Target, a bacterial UPF0033 domain-containing protein: MGLAGCKIDSVVDITGKICPYTVMEVRDALKGIETGQVLEVITDYKPAATESIPNFCQKKKYPVEVIENSDATFRLLIKKEE

Starting antibody Fv, numbered sequentially along each chain: VH: EVQLVESGGGLVQPGGSLRLSCAASGFTLSDYFISWVRQAPGKGLEWVASIYSSRGVIDYADSVKGRFTISADTSKNTAYLQMNSLRAEDTAVYYCARGSNANAALKLWGQGTLVTVSS VL: DIQMTQSPSSLSASVGDRVTITCRASQDIDDFLAWYQQKPGKAPKLLIYSADDLQSGVPSRFSGSGSGTDFTLTISSLQPEDFATYYCQQLKNPPRTFGQGTKVEIK

Modelled complex:
Amino acid sequence: MGLAGCKIDSVVDITGKICPYTVMEVRDALKGIETGQVLEVITDYKPAATESIPNFCQKKKYPVEVIENSDATFRLLIKKEE
Amino acid sequence: EVQLVESGGGLVQPGGSLRLSCAASGFTLSDYFISWVRQAPGKGLEWVASIYSSRGVIDYADSVKGRFTISADTSKNTAYLQMNSLRAEDTAVYYCARGSNANAALKLWGQGTLVTVSS
Amino acid sequence: DIQMTQSPSSLSASVGDRVTITCRASQDIDDFLAWYQQKPGKAPKLLIYSADDLQSGVPSRFSGSGSGTDFTLTISSLQPEDFATYYCQQLKNPPRTFGQGTKVEIK
């Protein structure tokens, strides 16, 4: 299921952050939304976008979609699940 | 082949100074956390300092704050630990290590360089 | 600062034994914990990251578990090459403190 077409319920911009602080901010942002809601994460740090945040989502069984922009920044769309 | 090589250890009197070098090869040092971890003879590991130079992130252990300075020279692909006002309890093998970009765990370690602070 | 307390400080075990080492953080560190193995005269070697993820090239007899404040490293069947000192490290907040170590010796 593609998340790009879903309503975005919250946005966290972690541009400039590096791991592990990237995942910490994502964890905190997800505490602030309800099950079924979608968080958008904005980052310029490729290891967070391609490895650490997706790995966190996989462990939580949260669907995640990673979108790389032309300027080498990333959007991640994360659906919070039970 | 990726590696880290420490140098600059030696014998120094209390109150003295030394500069340790951590030369990186096979990767761009400024794109990673570089940490100094020390181990006193017969003792455990102690994290000392870390730098992520491309993002300007630097942290120190309380035991070395104000006395040690971590830095990096990207043109030489080398990190440094400037150690001033050395004390006997600073005697240790000093390792440099590269953290994982994704989780900061220390995957790549140098061989260590011995610093002895003794009168 | 976050303090990391390991138990036991040392243990003796036989080849083939199941070995369990614990690490307790003084405050919640989520899963930002790594385990290292160190043999005498050598640099430490990363075994486990993110509390339970096995580093590439590390034998599957090593496993990690836990989150929050209580963490465990398990060696399911101790091998002769596993005699070493083991350290945990928290990676949530600087200073990124190590536990004091657990020495595993052959019986």
């Amino acid at each position: 299921m593609g998340l790009a077409g879903c309503k975005i319920d919250s946005v966290v911009d972690i541009t400039g952050k590096i791991c592990p602080y990237t995942v910490m901010e994502v964890r905190d942002a997800l505490k602030g939304i309800e099950t079924g809601q979608v968080l958008e994460v904005i980052t310029d740090y490729k290891p967070a976008a391609t490895e650490s945040i997706p790995n966190f989502c996989q462990k939580k069984k949260y669907p995640v979609e990673v979108i790389e922009n032309s300027d080498a920044t990333f959007r991640l769309l994360i659906k919070k699940e039970e | 082949e990726v590696q880290l090589v420490e140098s600059g250890g030696g014998l120094v009197q209390p109150g003295g100074s030394l500069r340790l070098s951590c030369a990186a090869s096979g990767f761009t040092l400024s794109d990673y956390f570089i940490s100094w971890v020390r181990q006193a003879p017969g003792k455990g590991l102690e994290w000392v300092a870390s730098i992520y130079s491309s993002r300007g992130v630097i942290d120190y252990a309380d035991s070395v704050k104000g006395r040690f300075t971590i830095s990096a020279d990207t043109s030489k692909n080398t990190a440094y630990l400037q150690m001033n006002s050395l004390r006997a309890e600073d005697t240790a093998v000093y390792y440099c290590a590269r953290g994982s970009n994704a989780n900061a765990a220390l995957k790549l370690w140098g061989q260590g360089t011995l610093v002895t602070v003794s009168s | 600062d976050i303090q990391m307390t390991q138990s036991p400080s040392s243990l003796s075990a036989s080849v083939g034994d199941r070995v369990t080492i614990t690490c307790r953080a003084s405050q919640d560190i989520d899963d930002f914990l790594a385990w290292y193995q160190q043999k005498p005269g050598k640099a430490p070697k990363l075994l486990i990251y993110s509390a339970d993820d096995l580093q590439s090239g590390v034998p599957s007899r090593f496993s990690g578990s836990g989150s929050g404040t209580d963490f465990t490293l398990t060696i399911s069947s101790l091998q002769p090459e596993d005699f070493a000192t083991y350290y945990c490290q928290q990676l949530k907040n600087p200073p990124r403190t190590f536990g004091q170590g657990t020495k595993v010796e052959i019986k």

All structures and binding outcomes here come from computed predictions, and none has been measured.

## Trial 1: VL 52 and 96

Problem: Should I expect VL D52->W with VL R96->F to boost binding?

Solution: No, expect a steep decline, leaving the starting design as the incumbent. VL D52 forms a salt bridge with target K59, and VL R96 hydrogen-bonds to target Y21. With aromatic rings replacing both charged groups, no reliable binding mode emerges. Either loss could be responsible.

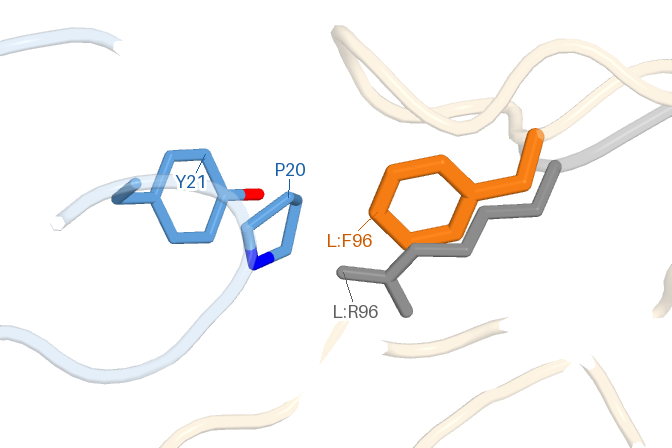
VL R96->F beside target P20 and Y21, with the old side chain gray, the new one orange and target residues blue. Here and below, any dashes link polar atoms that lie close in one sampled model; some don't hold up in repeat predictions, and the text doesn't count them.

## Trial 2: VH 33 and 101

Problem: Is it true that VH F33->Y with VH N101->G would leave binding unaffected?

Solution: Yes, predicted binding is essentially unaffected, and the incumbent stays. VH Y33 still rests on target I18 and adds a hydrogen bond to the target C19 backbone. Glycine at VH 101 keeps the backbone hydrogen bond to target Y45 but loses the side-chain one, along with packing against target P47. Gain and loss may cancel.

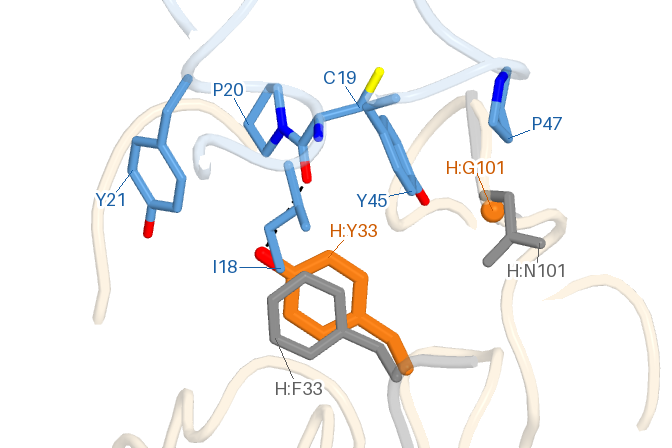
VH N101->G and VH F33->Y with target I18, C19, Y45 and P47.

## Trial 3: VH 52

Problem: What does VH Y52->I do to affinity for the target?

Solution: It lowers predicted affinity sharply. In CDR-H2, the tyrosine lies against target I18 and hydrogen-bonds to target Y45. With isoleucine, the antibody cannot be placed confidently, suggesting that a hydrophobic side chain alone cannot replace the ring and its hydroxyl.

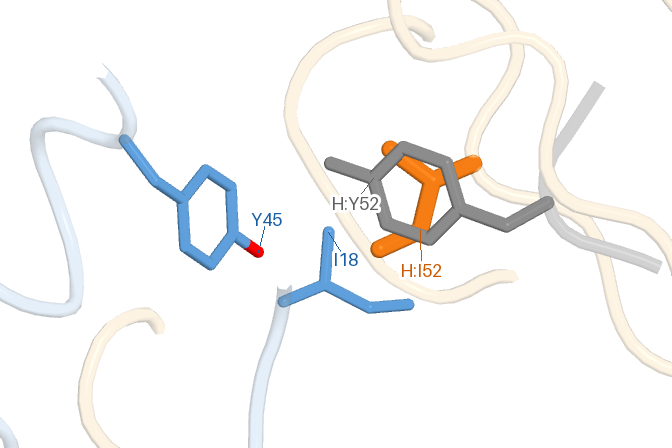
VH Y52->I with target I18 and Y45.

## Trial 4: VH 33 and VL 31

Problem: If VH F33->Y and VL D31->N were the only differences from the incumbent, would binding remain the same?

Solution: No, it is predicted to decrease. VH Y33 keeps the contact with target I18, this time without a hydrogen bond. Neutral VL N31 only grazes target R27, where aspartate makes a salt bridge, and VL F32 loses target V23. The looser CDR-L1 contact is a plausible cause, though neither edit is isolated.

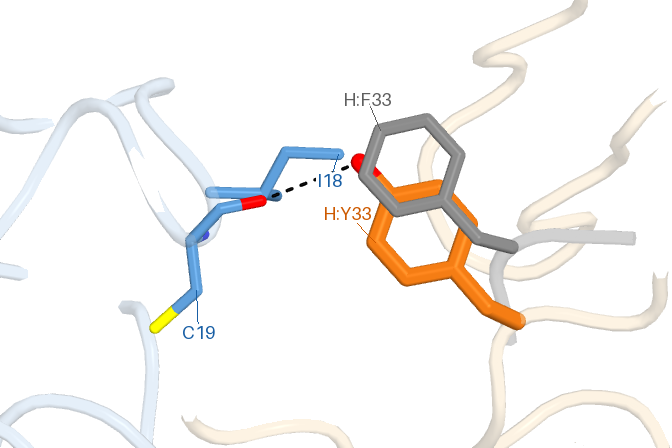
VH F33->Y beside target I18 and C19.

## Trial 5: VH 107

Problem: How would you describe the impact of VH K107->D on binding?

Solution: Positive, the prediction says, and VH D107 joins the incumbent. Neither lysine nor aspartate at this CDR-H3 position touches the target consistently, so contacts do not explain the gain. Reversing the charge might affect loop shape or longer-range electrostatics.

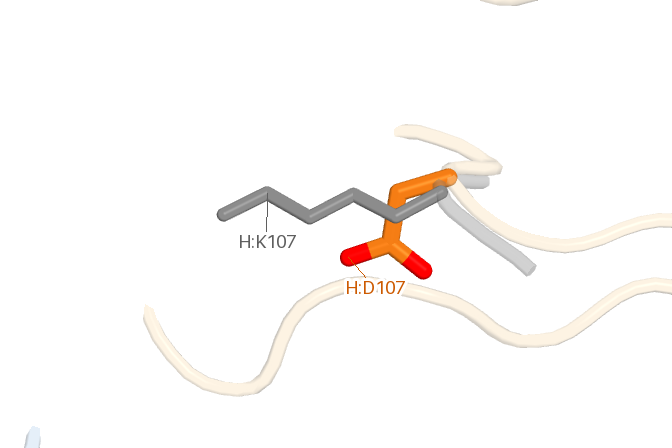
VH K107->D, with no target residue near enough to draw.

## Trial 6: VH 101 and VL 31

Problem: Should I expect VH N101->F with VL D31->A to boost binding?

Solution: No, expect a large decline. VH N101 sits against target P47 and bonds through its backbone to target Y45, while VL D31 pairs with target R27. The variant has no dependable bound structure. Phenylalanine may crowd CDR-H3, and alanine offers the arginine no polar side chain.

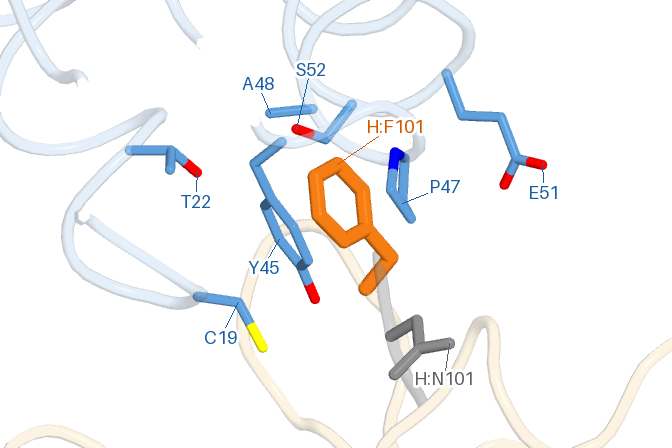
VH N101->F among target C19, Y45, P47 and E51.

## Trial 7: VL 31 and 93

Problem: Is it true that VL D31->E with VL N93->D would leave binding unaffected?

Solution: No, predicted binding rises, and both edits are carried forward. Glutamate, one carbon longer, keeps the salt bridge to target R27 and also packs against it. Neighboring VL D30 gains its own salt bridge to that arginine. VL 93 has no lasting contact before or after. Closer engagement of the arginine may explain the gain, but the added charge could also contribute.

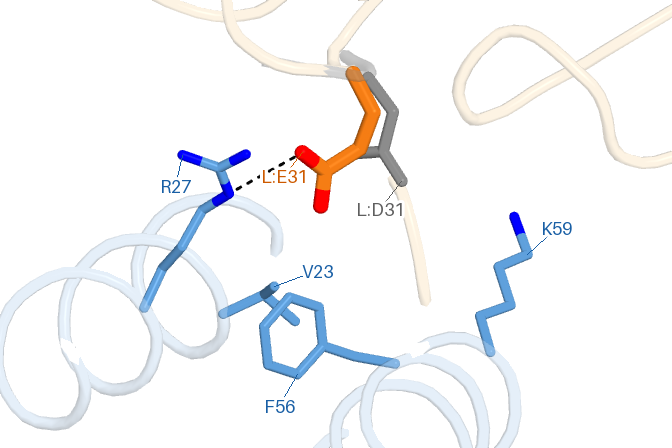
VL D31->E with target V23, R27, F56 and K59.

## Trial 8: VL 92

Problem: What does VL K92->Y do to affinity for the target?

Solution: It lowers the computed affinity. Both side chains contact target M24 from CDR-L3, lysine presumably through its flexible hydrocarbon stem. Elsewhere, VH A104 loses its packing against target P20, hinting that the rigid ring shifts how the antibody sits.

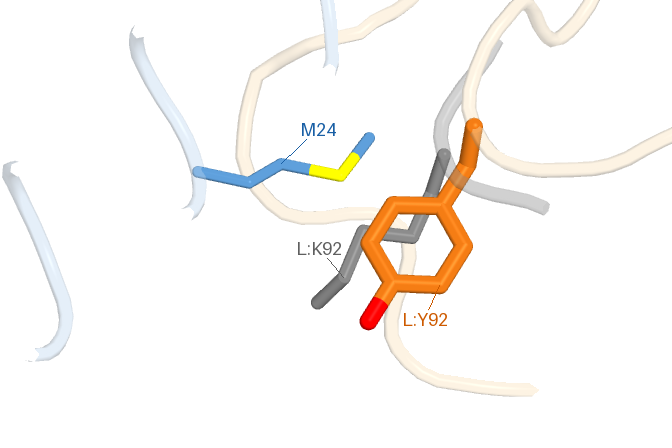
VL K92->Y next to target M24.

## Trial 9: VH 33 and VL 92

Problem: If VH F33->L and VL K92->Y were the only differences from the incumbent, would binding remain the same?

Solution: No, a large decrease is predicted. In CDR-H1, VH F33 contacts target I18 and Y21, whereas leucine scarcely reaches I18. VL Y92 still meets target M24, and VL S50 gains a backbone hydrogen bond to target K59. The drop exceeds that for VL K92->Y alone, suggesting that the ring at VH 33 matters.

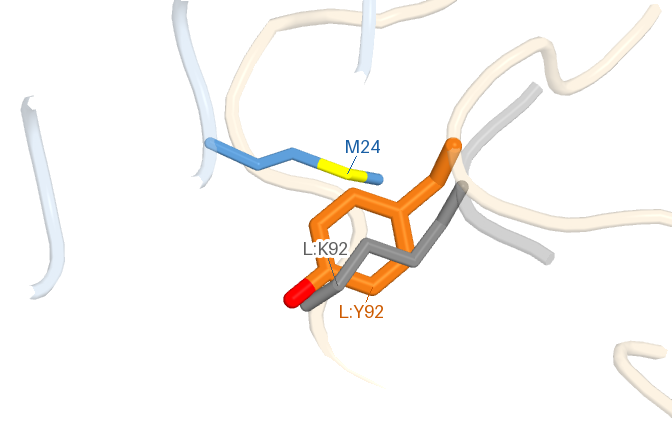
VL K92->Y shown with target M24.

## Trial 10: VH 104 and VL 31

Problem: How would you describe the impact of VH A104->S with VL E31->D?

Solution: Strongly negative, by prediction. VH A104 nestles against target P20, while the more polar serine only brushes target C19 and P20. The shorter VL D31 keeps its salt bridge to target R27 but loses the packing. New contacts, from VH N101 to target Y45 and from VH A102 to target S52, apparently cannot offset these losses.

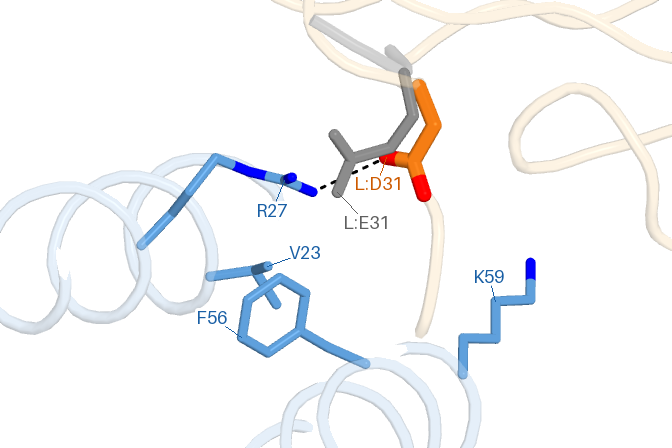
VL E31->D with target V23, R27, F56 and K59.

## Trial 11: VH 55 and VL 92

Problem: Should I expect VH R55->T with VL K92->S to boost binding?

Solution: No, expect a severe decline. VH R55 lies along target I18 and forms a salt bridge with target D44, and VL K92 leans on target M24. With both shortened, the prediction finds no convincing complex, perhaps because threonine and serine cannot reach those hydrophobic surfaces.

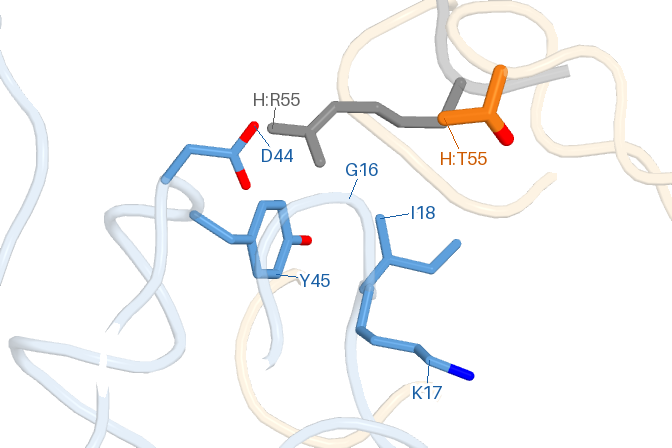
VH R55->T, overlaid on the incumbent's pose, near target G16, I18, D44 and Y45.

## Trial 12: VH 102 and VL 52

Problem: Is it true that VH A102->H with VL D52->W would leave binding unaffected?

Solution: No, predicted binding drops steeply. Histidine keeps alanine's contact with target E51, reaches target P47, and adds a hydrogen bond to target E51 and a backbone one to target S52. Tryptophan, however, trades the salt bridge with target K59 for a glancing touch. That loss may dominate, consistent with trial 1, but neither edit is tested alone.

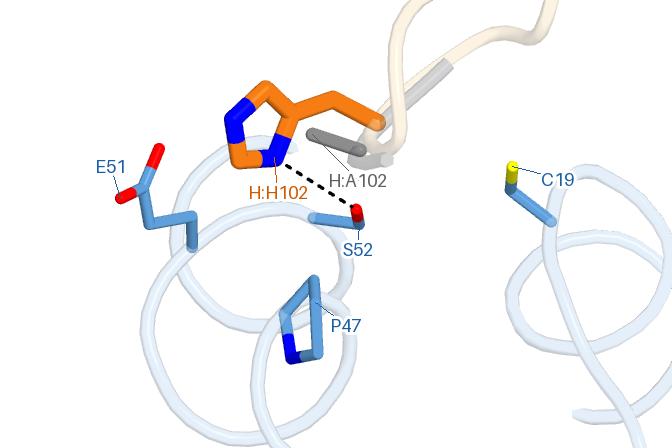
VH A102->H among target C19, P47, E51 and S52.

## Trial 13: VH 103 and 104

Problem: What do VH N103->V and VH A104->P do to affinity?

Solution: They greatly lower the modelled affinity. VH N103 skims target C19 and P20, and VH A104 rests on that proline. The variant cannot be positioned reliably. Branched valine and cyclic proline both restrict the backbone, so they may distort CDR-H3.

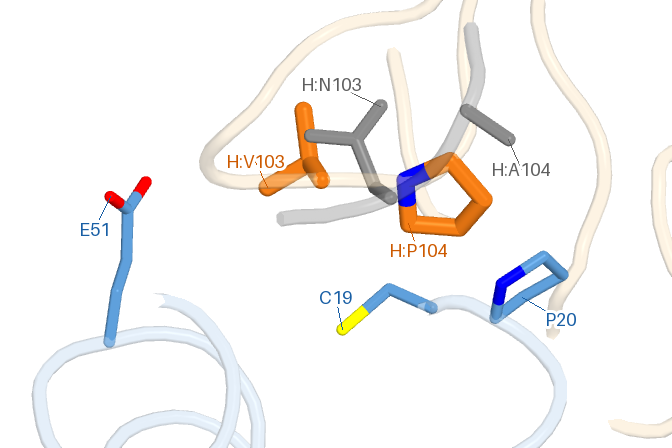
VH A104->P and VH N103->V, overlaid on the incumbent's pose, with target C19, P20 and E51.

## Trial 14: VL 32

Problem: If VL F32->Y were the only difference from the incumbent, would binding remain the same?

Solution: No, it is predicted to fall sharply. Phenylalanine covers target P20, V23 and M24, while tyrosine retains only M24. The sole addition is a hydroxyl, so this hydrophobic patch seems to tolerate extra length or polarity poorly.

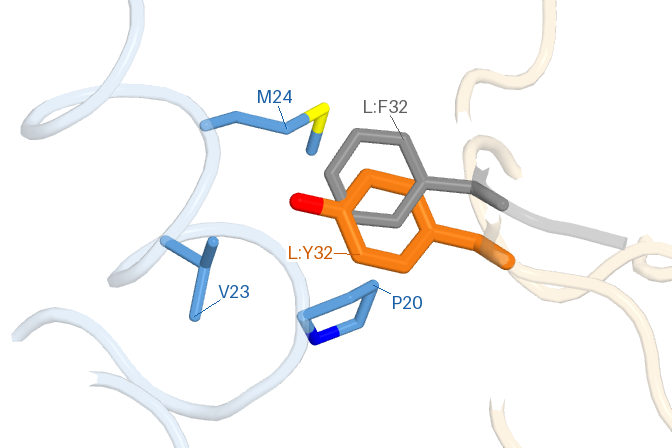
VL F32->Y facing target P20, V23 and M24.

## Trial 15: VH 104

Problem: How would you describe the impact of VH A104->I on binding?

Solution: Negative, according to the prediction. Isoleucine meets target P20 just as alanine does, so the contacts give no clear reason. Together with the serine and proline variants, each of which carries a second edit, this suggests a preference for a small nonpolar residue.

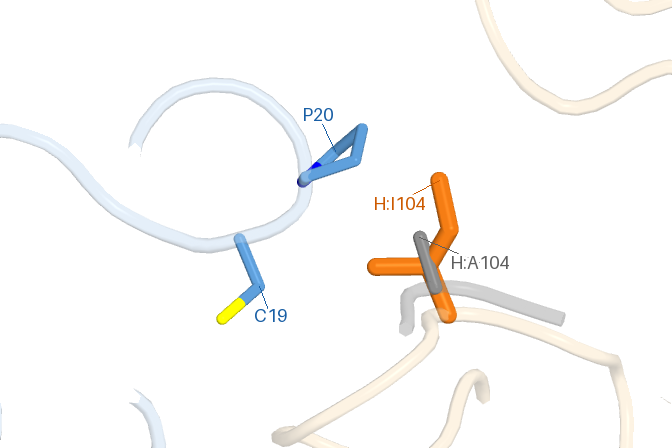
VH A104->I beside target C19 and P20.

## Trial 16: VL 30 and 94

Problem: Should I expect VL D30->I with VL P94->K to boost binding?

Solution: No, expect a major decline. Isoleucine gives up aspartate's salt bridge and close packing with target R27. VL 94 only grazes target Y21 as either residue, and VH A104 loses its hold on target P20. The missing charge pair is a likely cost, though removing proline could also loosen CDR-L3.

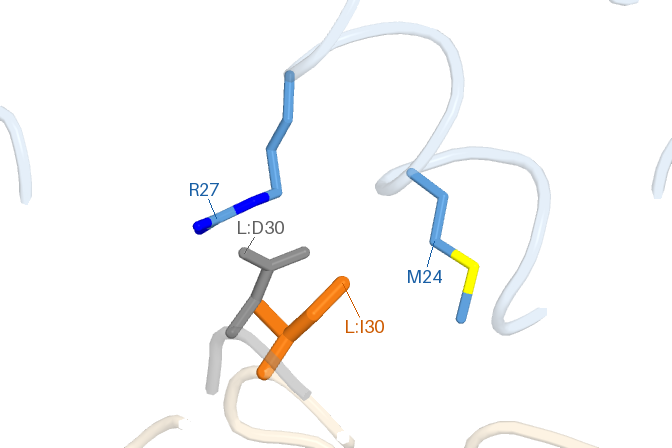
VL D30->I with target M24 and R27.

## Trial 17: VL 31 and 32

Problem: Is it true that VL E31->H with VL F32->L would leave binding unaffected?

Solution: No, predicted binding rises, and both edits enter the incumbent. Histidine stays packed against target R27, with a hydrogen bond replacing the salt bridge. Leucine keeps target P20 but releases V23 and M24.

New packing appears between VL D30 and target M24, VH F33 and target C19, and VH R55 and target Y45, while VH R55 loses its salt bridge to target D44. The smaller leucine may let the interface settle differently, but the credit cannot be divided between the edits.

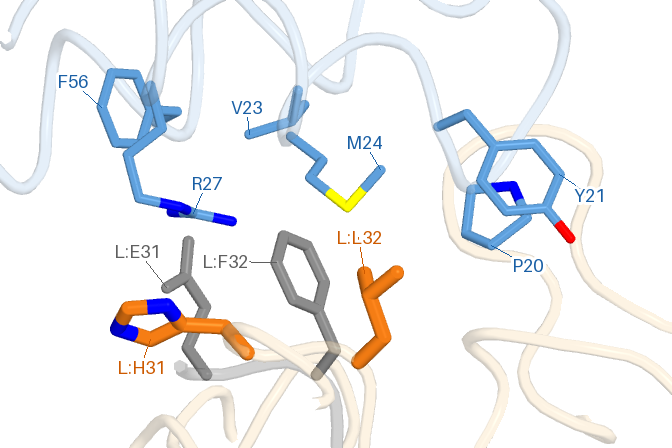
VL F32->L and VL E31->H with target P20, V23, M24 and R27.

## Trial 18: VH 101 and VL 96

Problem: What do VH N101->Y and VL R96->H do to affinity?

Solution: They cut predicted affinity heavily, so the incumbent stands. VH N101 engages target Y45 and P47, and VL R96 hydrogen-bonds to target Y21. No trustworthy arrangement emerges for the variant. Tyrosine may be too bulky, as phenylalanine may be in trial 6, and histidine may lack arginine's reach.

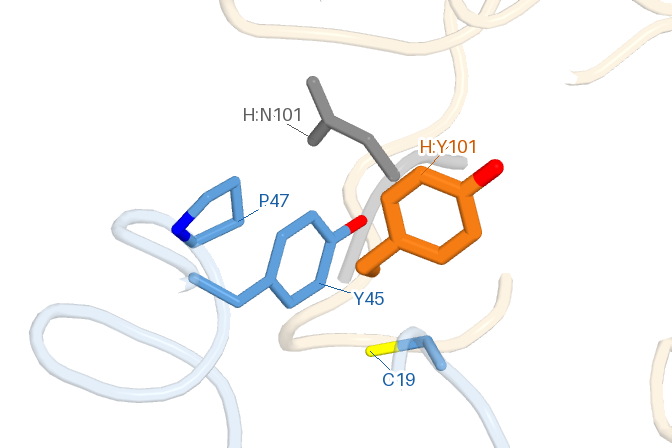
VH N101->Y near target C19, Y45 and P47.

## What the target wants

The best design overall: VH: EVQLVESGGGLVQPGGSLRLSCAASGFTLSDYFISWVRQAPGKGLEWVASIYSSRGVIDYADSVKGRFTISADTSKNTAYLQMNSLRAEDTAVYYCARGSNANAALDLWGQGTLVTVSS VL: DIQMTQSPSSLSASVGDRVTITCRASQDIDHLLAWYQQKPGKAPKLLIYSADDLQSGVPSRFSGSGSGTDFTLTISSLQPEDFATYYCQQLKDPPRTFGQGTKVEIK

It carries VH K107->D, VL D31->H, VL F32->L and VL N93->D. It is predicted to bind far better than the start, with a confidently modelled interface.

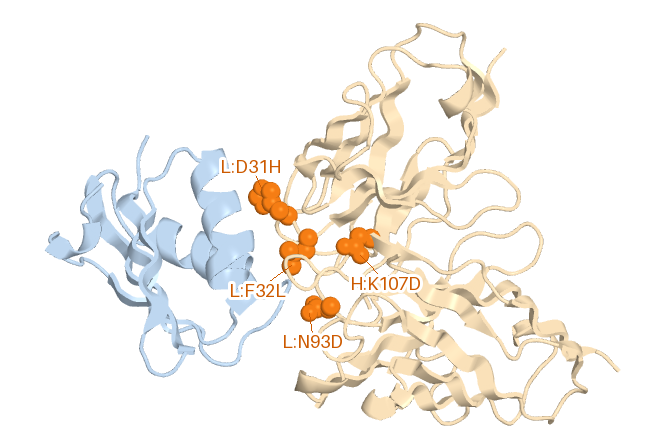
The whole final complex, with the target pale blue, the binder pale orange and side chains that differ from the start as orange spheres.

Against the target's loops, the predictions favor aromatic rings at VH 33 and VH 52 around target I18, with VH Y52 hydrogen-bonding to target Y45 and the long VH R55 lying against both target residues. In CDR-H3 they favor compact residues: VH N101, whose backbone bonds to target Y45, and VH A104 against target C19 and P20. Aspartate is preferred to lysine at VH 107, despite making no steady contact.

Against the target's helices, they favor acidic VL D30 and a polar residue at VL 31 that can both pack against and bond to target R27. Nonpolar VL L32 suits target P20, and acidic VL D52 and D53 pair with target K59. The long VL K92 and R96 reach target M24 and Y21.

The predictions disfavor isoleucine at VH 52 or VH 104 and tyrosine at VL 32 or VL 92. Less directly, paired edits warn against aromatic bulk at VH 101, losing the ring at VH 33, removing the acids at VL 30 or VL 52, and replacing VL R96.